Redesigning a minibinder against a Knr4/Smi1-like protein

The target is a Knr4/Smi1-like domain-containing protein from Chitinophaga.

Target sequence: MNSILQINDVYDIASYLKGKGMELEPCTADEVISLEDHFKLTLPQVYKDFLLLMGRGAGSYMRGTNVFYKDIFLLSSYAEETIRESNLKPLPSDAFVFWMHQGYIYAYFVMGSDNPPVTVFYESGEIIEFNTLFEFLKSELHLDGFVNIVG

Starting minibinder: GSVVKKEDLELLLKMAKEPRPNYYEVRNLIKRLVKDKESAIELQNAVLENGLKETAEAVAFMYEMLEEEEAKQ

Computed backbone of the complex, before any changes:
């Protein structure tokens, strides 16, 4: 069993999940290009690594979320509608919404870094921040309930 | 009507059993099923605390009990 202390990048996350028996389903390079073309932006390298390792599925990792390729194209519109309905602060103009939990919680990062900070916001207006996208992705290992480290 | 609610309830239960449903659509379906503002807020909090599957099953149980009470009339 791999230790969580040996997880220092997204490739380590992928190896850890494979060691736990998760079936990882990567995006293709063309699918990553399609996202960048659709949104007219260059995605952070850590996020592209996530997509190329498990961007279409990761077994039970990220259960309860919409975070995989087919969902990503719609998450910004769901977030904007939720913000409008609940009178929340607008997203930064360069925000990229990449994750939604149960339709009530959203995560985004802004451009400009290979490993940007992540902002999580609730429909209620609550905000939680992660120093980096990697740390956000690593934190989700604890919440999946299939690893000893969630204890 | 009640027929529409039954179809919505069945759809909710089906979607809640999928490994990765479109949770935005599930959220909107729950909001359609529970129109009372205070009840909708309580349900939203329950989804956040307990997860969608358990909340959907609780909603289904509530409607089943209401149907049983109506049938006793």
């Amino acid at each position: 069993m791999n230790s969580i202390l040996q997880i220092n990048d997204v490739y380590d996350i992928a190896s850890y999940l494979k060691g736990k028996g998760m079936e990882l389903e990567p995006c293709t390079a063309d699918e990553v290009i399609s996202l960048e073309d659709h949104f007219k932006l260059t995605l952070p390298q850590v996020y592209k690594d996530f997509l190329l390792l498990m961007g279409r599925g990761a077994g039970s990792y990220m259960r309860g979320t919409n975070v995989f390729y087919k969902d990503i194209f719609l998450l910004s519109s769901y977030a904007e509608e939720t913000i409008r309905e609940s009178n929340l602060k607008p997203l930064p103009s360069d925000a990229f919404v990449f994750w939604m939990h149960q339709g009530y919680i959203y995560a985004y990062f802004v451009m400009g870094s290979d490993n940007p900070p992540v902002t999580v916001f609730y429909e209620s207006g609550e905000i939680i921040e992660f120093n980096t996208l990697f740390e956000f992705l690593k934190s989700e290992l604890h919440l999946d309930g299939f690893v000893n480290i969630v204890g | 009507g009640s027929v529409v609610k039954k179809e919505d309830l069945e759809l909710l239960l089906k979607m809640a059993k999928e490994p990765r449903p479109n949770y935005y659509e599930v959220r909107n379906l729950i909001k359609r099923l529970v129109k009372d503002k205070e009840s909708a807020i309580e349900l939203q909090n329950a989804v956040l605390e307990n997860g969608l599957k358990e909340t959907a099953e609780a909603v289904a149980f509530m409607y089943e009990m209401l149907e049983e009470e109506e049938a006793k009339q």

Every structure and binding effect here comes from computation rather than measurement.

The first trial makes two edits in the binder's second helix, Tyr24His and Asn28Arg, and their predicted effect on binding is strongly detrimental. Tyr24 normally rests against the target's Tyr78, Glu81 and Met100, while Asn28 has no lasting contact. The variant cannot be placed reliably on the target, so there are no new contacts to read, and we keep the starting sequence as the working design.

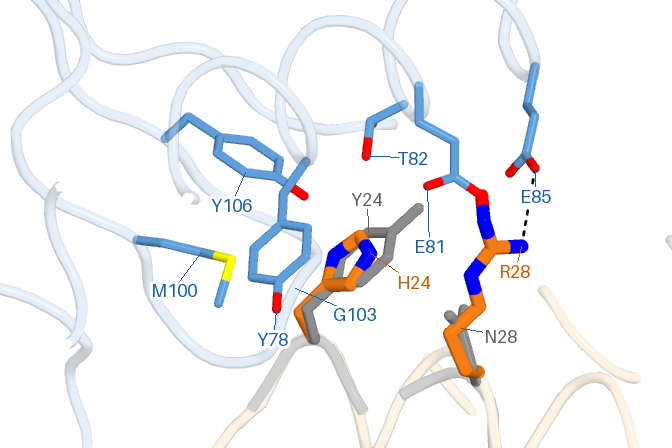
Tyr24His and Asn28Arg near the target's Tyr78, Glu81, Glu85 and Met100, with old side chains gray, new ones orange and target residues blue. Dashes in these pictures mark polar contacts in a single prediction; the text follows the consensus of the predictions, so the two can differ.

Next come Arg27Tyr and Asn28Arg, which I expect to strengthen binding. Arg27 forms salt bridges with the target's Glu85 and Glu123 and lies against Gly103 and Tyr104. Tyr27 keeps that packing and hydrogen-bonds to Glu123, while Arg28 pairs with the target's Glu81 and Glu85. The binder shifts, giving up some contacts from its loop at residues 20 to 22 and gaining others through Ile41 and Gln44. I read this as a division of labor, with a ring covering the target's surface and an arginine meeting its acidic helix. Both edits enter the working design.

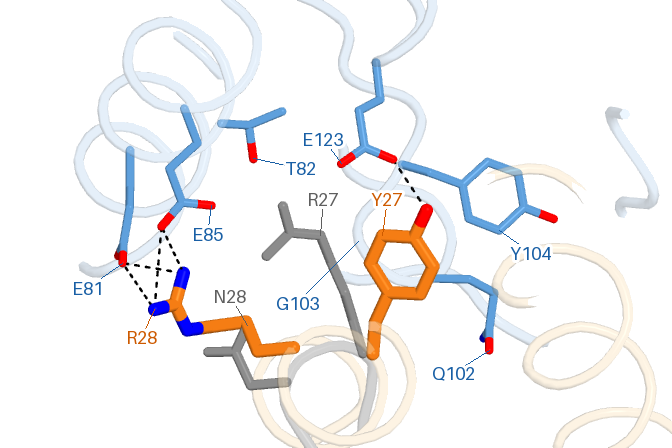
Arg27Tyr and Asn28Arg with the target's Glu81, Glu85, Gly103, Tyr104 and Glu123.

For the Tyr24Phe and Lys31Arg variant, predicted binding is far weaker than the working design's, and no trustworthy pose emerges. Tyr24 now hydrogen-bonds to the target's Glu81, which phenylalanine cannot do without a hydroxyl. Lys31 forms a salt bridge with the target's Glu123, and arginine keeps the charge but changes its shape and reach. The missing hydroxyl is my first suspect, though either edit could be responsible.

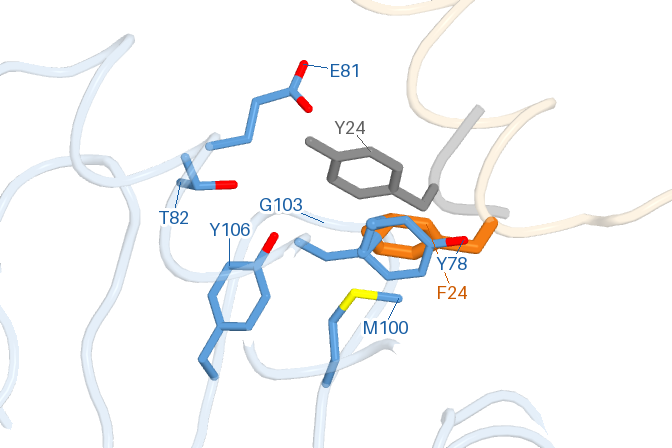
Tyr24Phe beside the target's Tyr78, Glu81 and Met100.

Arg28Ile with Lys31Ala gives a large loss of predicted affinity. Arg28 and Lys31 together engage the target's Glu81, Glu85 and Glu123, and neither nonpolar replacement can form a salt bridge. The variant finds no clear placement, probably because this acidic patch is left without its positive partners.

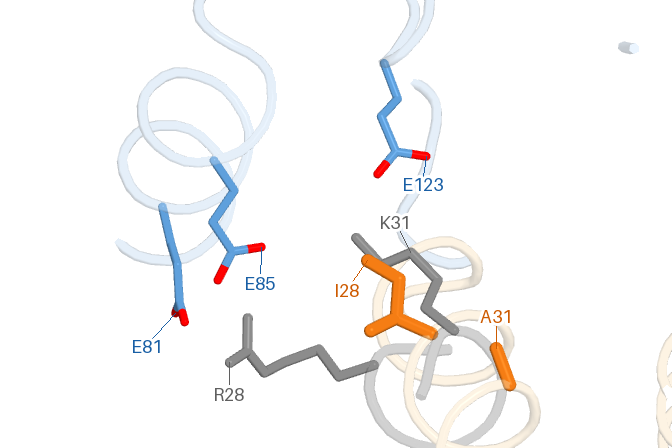
Arg28Ile and Lys31Ala, laid onto the earlier pose, with the target's Glu81, Glu85 and Glu123.

Put simply, Lys31Leu and Glu49Leu make the modelled binder stick less tightly. Leu31 loses the salt bridge to the target's Glu123 and finds nothing in its place. In the binder's third helix, Leu49 reaches the target's Phe146, where Glu49 had no regular partner. The new hydrophobic contact apparently does not pay for the lost charge pair.

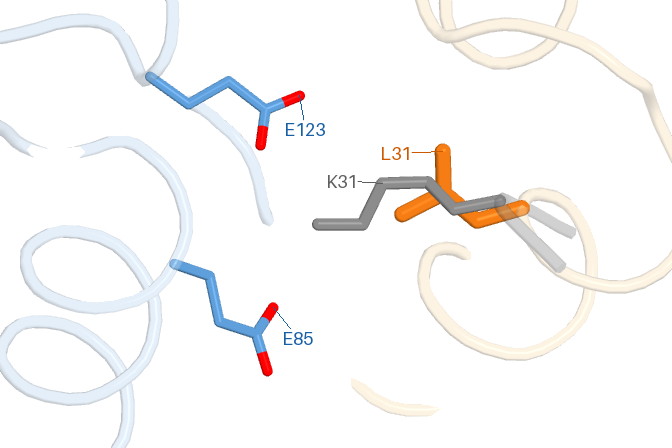
Lys31Leu near the target's Glu85 and Glu123.

Given Tyr24Gln and Glu49Asp, the binder is predicted to bind much worse, and its position on the target becomes uncertain. Glutamine can still donate a hydrogen bond, but it lacks the ring that Tyr24 sets against the target's Tyr78 and Met100. Since Glu49 holds no steady contact, I suspect the lost ring matters more than the shortened acid.

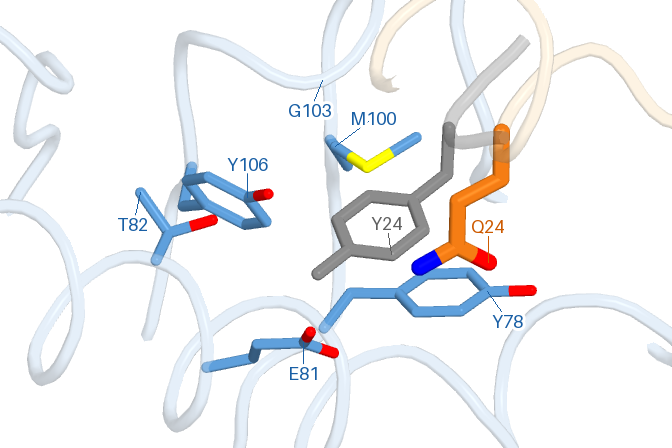
Tyr24Gln, laid onto the earlier pose, beside the target's Tyr78, Glu81 and Met100.

The computed effect of Lys31Gly with Gln44Pro is severely unfavorable, with no dependable pose. Glycine removes the lysine that pairs with the target's Glu123. Proline removes Gln44, which hydrogen-bonds to both the side chain and backbone of the target's Gln102 and leans on Tyr104. Both replacements also tend to destabilize helices, so the binder's own fold may suffer.

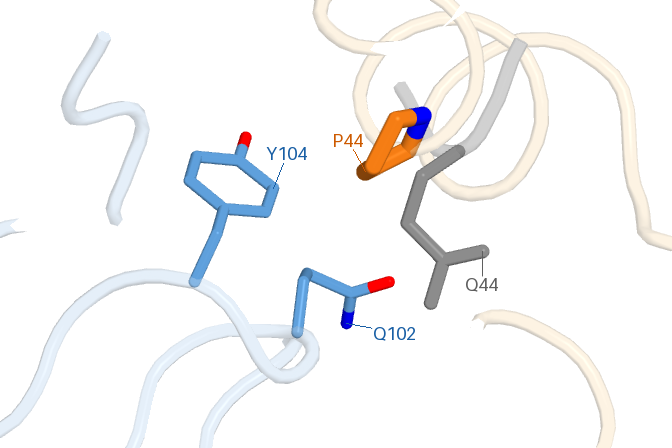
Gln44Pro, laid onto the earlier pose, with the target's Gln102 and Tyr104.

The following trial pairs Tyr24His with Lys53Pro, and my expectation is that binding strengthens greatly. His24 does what the tyrosine did, packing against the target's Tyr78 and Met100 and hydrogen-bonding to Glu81. Position 53, in the binder's fourth helix, has no steady target contact before or after. The pose shifts, however: the backbones of the binder's Pro21 and Tyr23 hydrogen-bond to the target's Asn66, and Tyr23 meets Thr65, while Ile41 loses the target's Tyr104 and Gln44 its hydrogen bonds to Gln102.

The smaller ring may let the neighboring loop settle, or the proline may adjust the fourth helix; the contacts do not decide between them. His24 and Arg28 also appeared together in the first trial, then alongside Arg27, so their value evidently depends on the rest of the sequence. Both new edits join the working design.

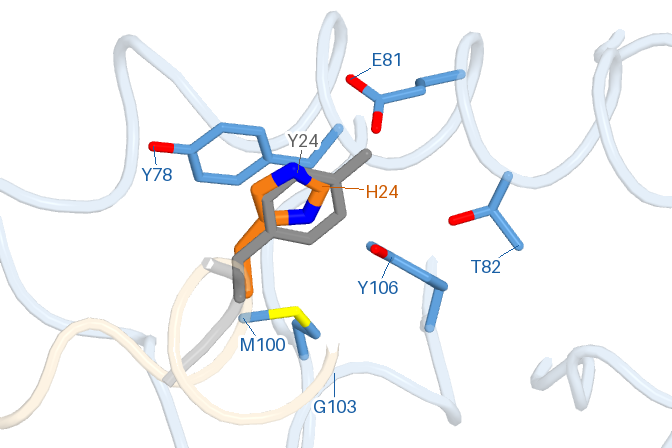
Tyr24His beside the target's Tyr78, Glu81 and Met100.

With Glu67Leu and Glu68Lys, modelled binding is far weaker than that of the working design. Both glutamates sit late in the binder's fourth helix without any lasting hold on the target, yet the variant has no reliable pose. The contacts do not explain this result.

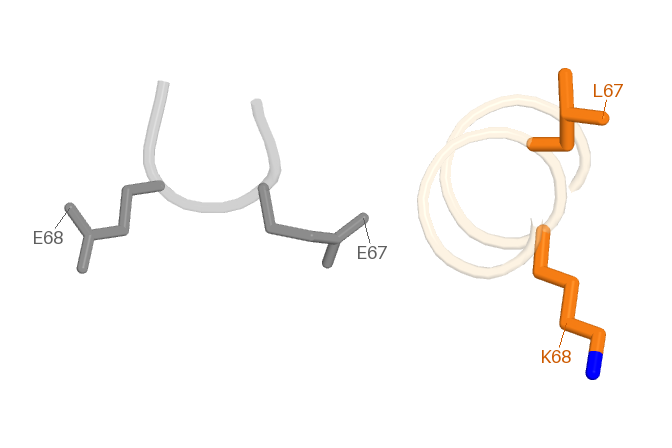
Glu67Leu and Glu68Lys, laid onto the earlier pose, with no target residue near enough to draw.

Pro21Ala with Arg28Glu brings a steep drop in predicted affinity and leaves the placement unresolved. Pro21 hydrogen-bonds through its backbone to the target's Asn66, which alanine could also do, although from a more flexible loop. Glu28 puts a negative charge where arginine paired with the target's Glu81 and Glu85, and repulsion there seems the likelier cause.

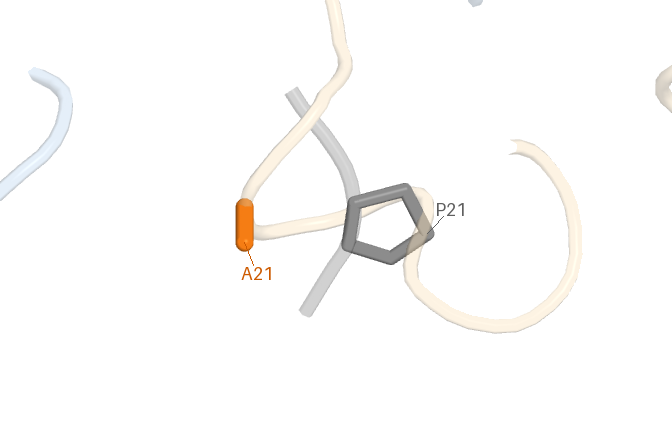
Pro21Ala, laid onto the earlier pose, with no target residue near enough to draw.

Asn22Leu and Tyr27His make the binder hold on much less tightly in the prediction. Leu22 cannot reproduce the hydrogen bond from Asn22 to the target's Tyr78 and has no other steady partner. His27 touches only the target's Gln102, whereas Tyr27 covers Gly103, Tyr104 and Glu123 and hydrogen-bonds to the last. Histidine serves at position 24, but here it may be too short.

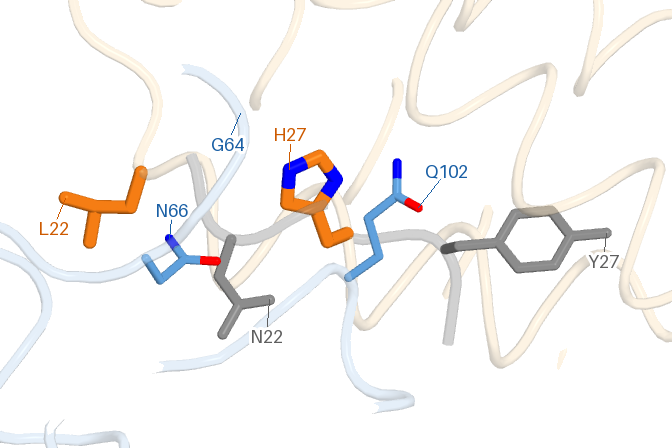
Tyr27His and Asn22Leu, with the old binder laid onto the new pose, near the target's Gly64, Asn66 and Gln102.

If the binder receives Arg28Glu and Lys31Arg, it is expected to bind far worse, and no convincing pose is found. In the working design, Arg28 bridges the target's Glu81 and Glu85, and Lys31 bridges Glu85 and Glu123. Keeping a positive charge at 31 does not rescue the reversal at 28. Arg31 has also appeared in another unfavorable pair, so I would not assume it can stand in for lysine.

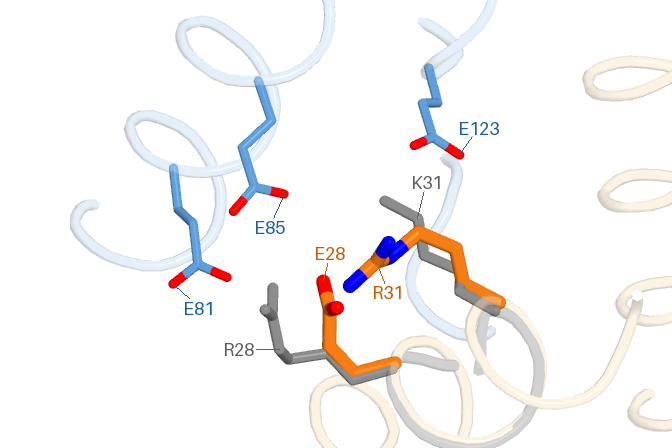
Arg28Glu and Lys31Arg, laid onto the earlier pose, with the target's Glu81, Glu85 and Glu123.

The predicted effect of Arg20Lys and Glu57Thr on binding is about neutral. Lys20 preserves the hydrogen bond that Arg20 makes to the backbone of the target's Arg56. Glu57 only grazes the target's His101 and Tyr104, whereas Thr57 contacts Asn148 and hydrogen-bonds to its backbone. Meanwhile the binder's Thr55 loses its backbone hydrogen bond to the target's Gln102. These exchanges seem to cancel, and the working design stays as it is.

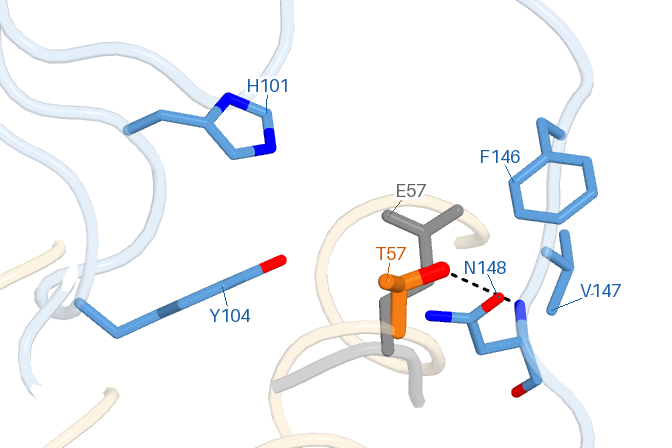
Glu57Thr with the target's His101, Tyr104 and Asn148.

Then come Thr55His and Ala58Tyr, which I expect to weaken binding greatly. His55 still hydrogen-bonds to the target's Gln102, though no longer through its backbone. Tyr58 keeps alanine's contact with the target's Tyr104 and adds a hydrogen bond to Glu123, and the binder's Glu57 gains one to His101. But the binder's Pro21 lets go of the target's Asn66, and its Met65 comes away from Glu123. The bulkier side chains may wedge the fourth helix outward, so that local gains cost contacts elsewhere.

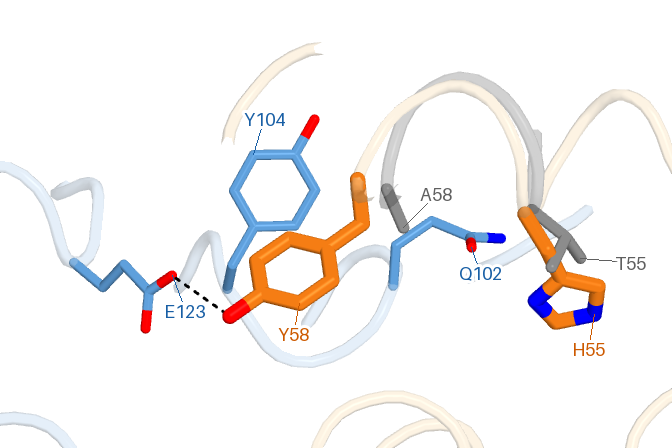
Ala58Tyr and Thr55His with the target's Gln102, Tyr104 and Glu123.

For Glu57Gln with Phe61Asn, computed binding falls far below that of the working design. Phe61 lies against the target's Tyr104, Tyr122, Glu123 and Ser124, while neither Asn61 nor Gln57 keeps a steady contact. The binder moves, engaging through Lys37, Ile41 and Gln44 while Pro21 and Tyr23 lose contacts with the target's loop from Gly64 to Asn66. Glu57 was marginal anyway, so the missing phenyl ring is the more plausible reason.

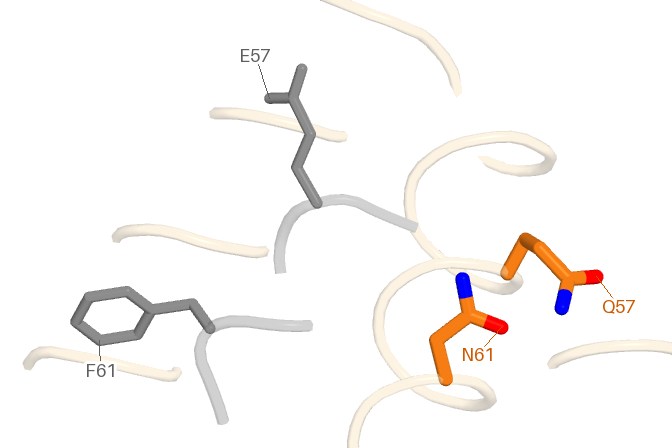
Phe61Asn and Glu57Gln, with the old binder laid onto the new pose and no target residue near enough to draw.

Ala58Ser with Phe61Leu produces a large predicted loss of affinity. Ser58 trades alanine's packing on the target's Tyr104 for a hydrogen bond to Gln102, and the binder's Thr55 loses its own bond to that residue. Leu61 still reaches the target's Tyr104 but misses Tyr122, Glu123 and Ser124. Hydrophobicity alone seems insufficient at 61, where the broad ring may be what spans the site.

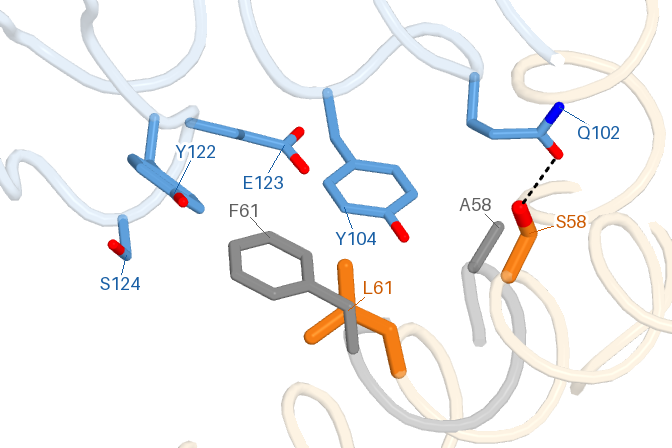
Phe61Leu and Ala58Ser with the target's Gln102, Tyr104, Tyr122, Glu123 and Ser124.

The best design overall carries Tyr24His, Arg27Tyr, Asn28Arg and Lys53Pro. It is predicted to bind far better than the starting sequence, with a confidently modelled interface.

Final sequence: GSVVKKEDLELLLKMAKEPRPNYHEVYRLIKRLVKDKESAIELQNAVLENGLPETAEAVAFMYEMLEEEEAKQ

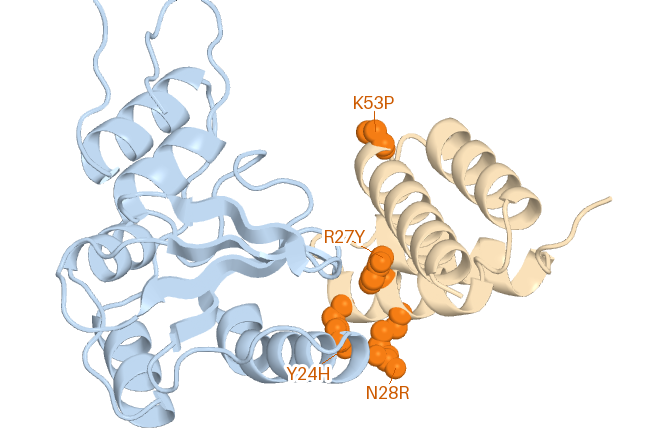
The whole final complex, with the target pale blue, the binder pale orange and side chains that differ from the start shown as orange spheres.

Because the edits came in pairs, the lessons for single positions are inferences. The predictions favor a second helix that answers the target's Glu81, Glu85 and Glu123 with arginine at 28 and lysine at 31. At 24 they favor a ring that can also hydrogen-bond, histidine in this setting, against the target's Tyr78, Met100 and Glu81. At 27 they favor tyrosine, long enough to cover the target's Gly103 and Tyr104 and reach Glu123.

On one side, the binder's Pro21 and Tyr23 hold the target's Asn66 by backbone hydrogen bonds, Asn22 bonds to Tyr78, and either arginine or lysine at 20 reaches the backbone of Arg56. On the other, the binder's fourth helix, with proline at 53, sets Glu54 against the target's Arg63 and Thr55 against Gln102, then lays a small Ala58, an aromatic Phe61 and Met65 across Tyr104 and the strand and loop from Tyr122 to Ser124.

The predictions argue against neutral or acidic side chains at 28, losing the lysine at 31, giving up the rings at 24 and 61, and adding bulk at 55 and 58. They also urge caution with the binder's Glu67 and Glu68, which seem to matter, one or both, without a steady contact with the target.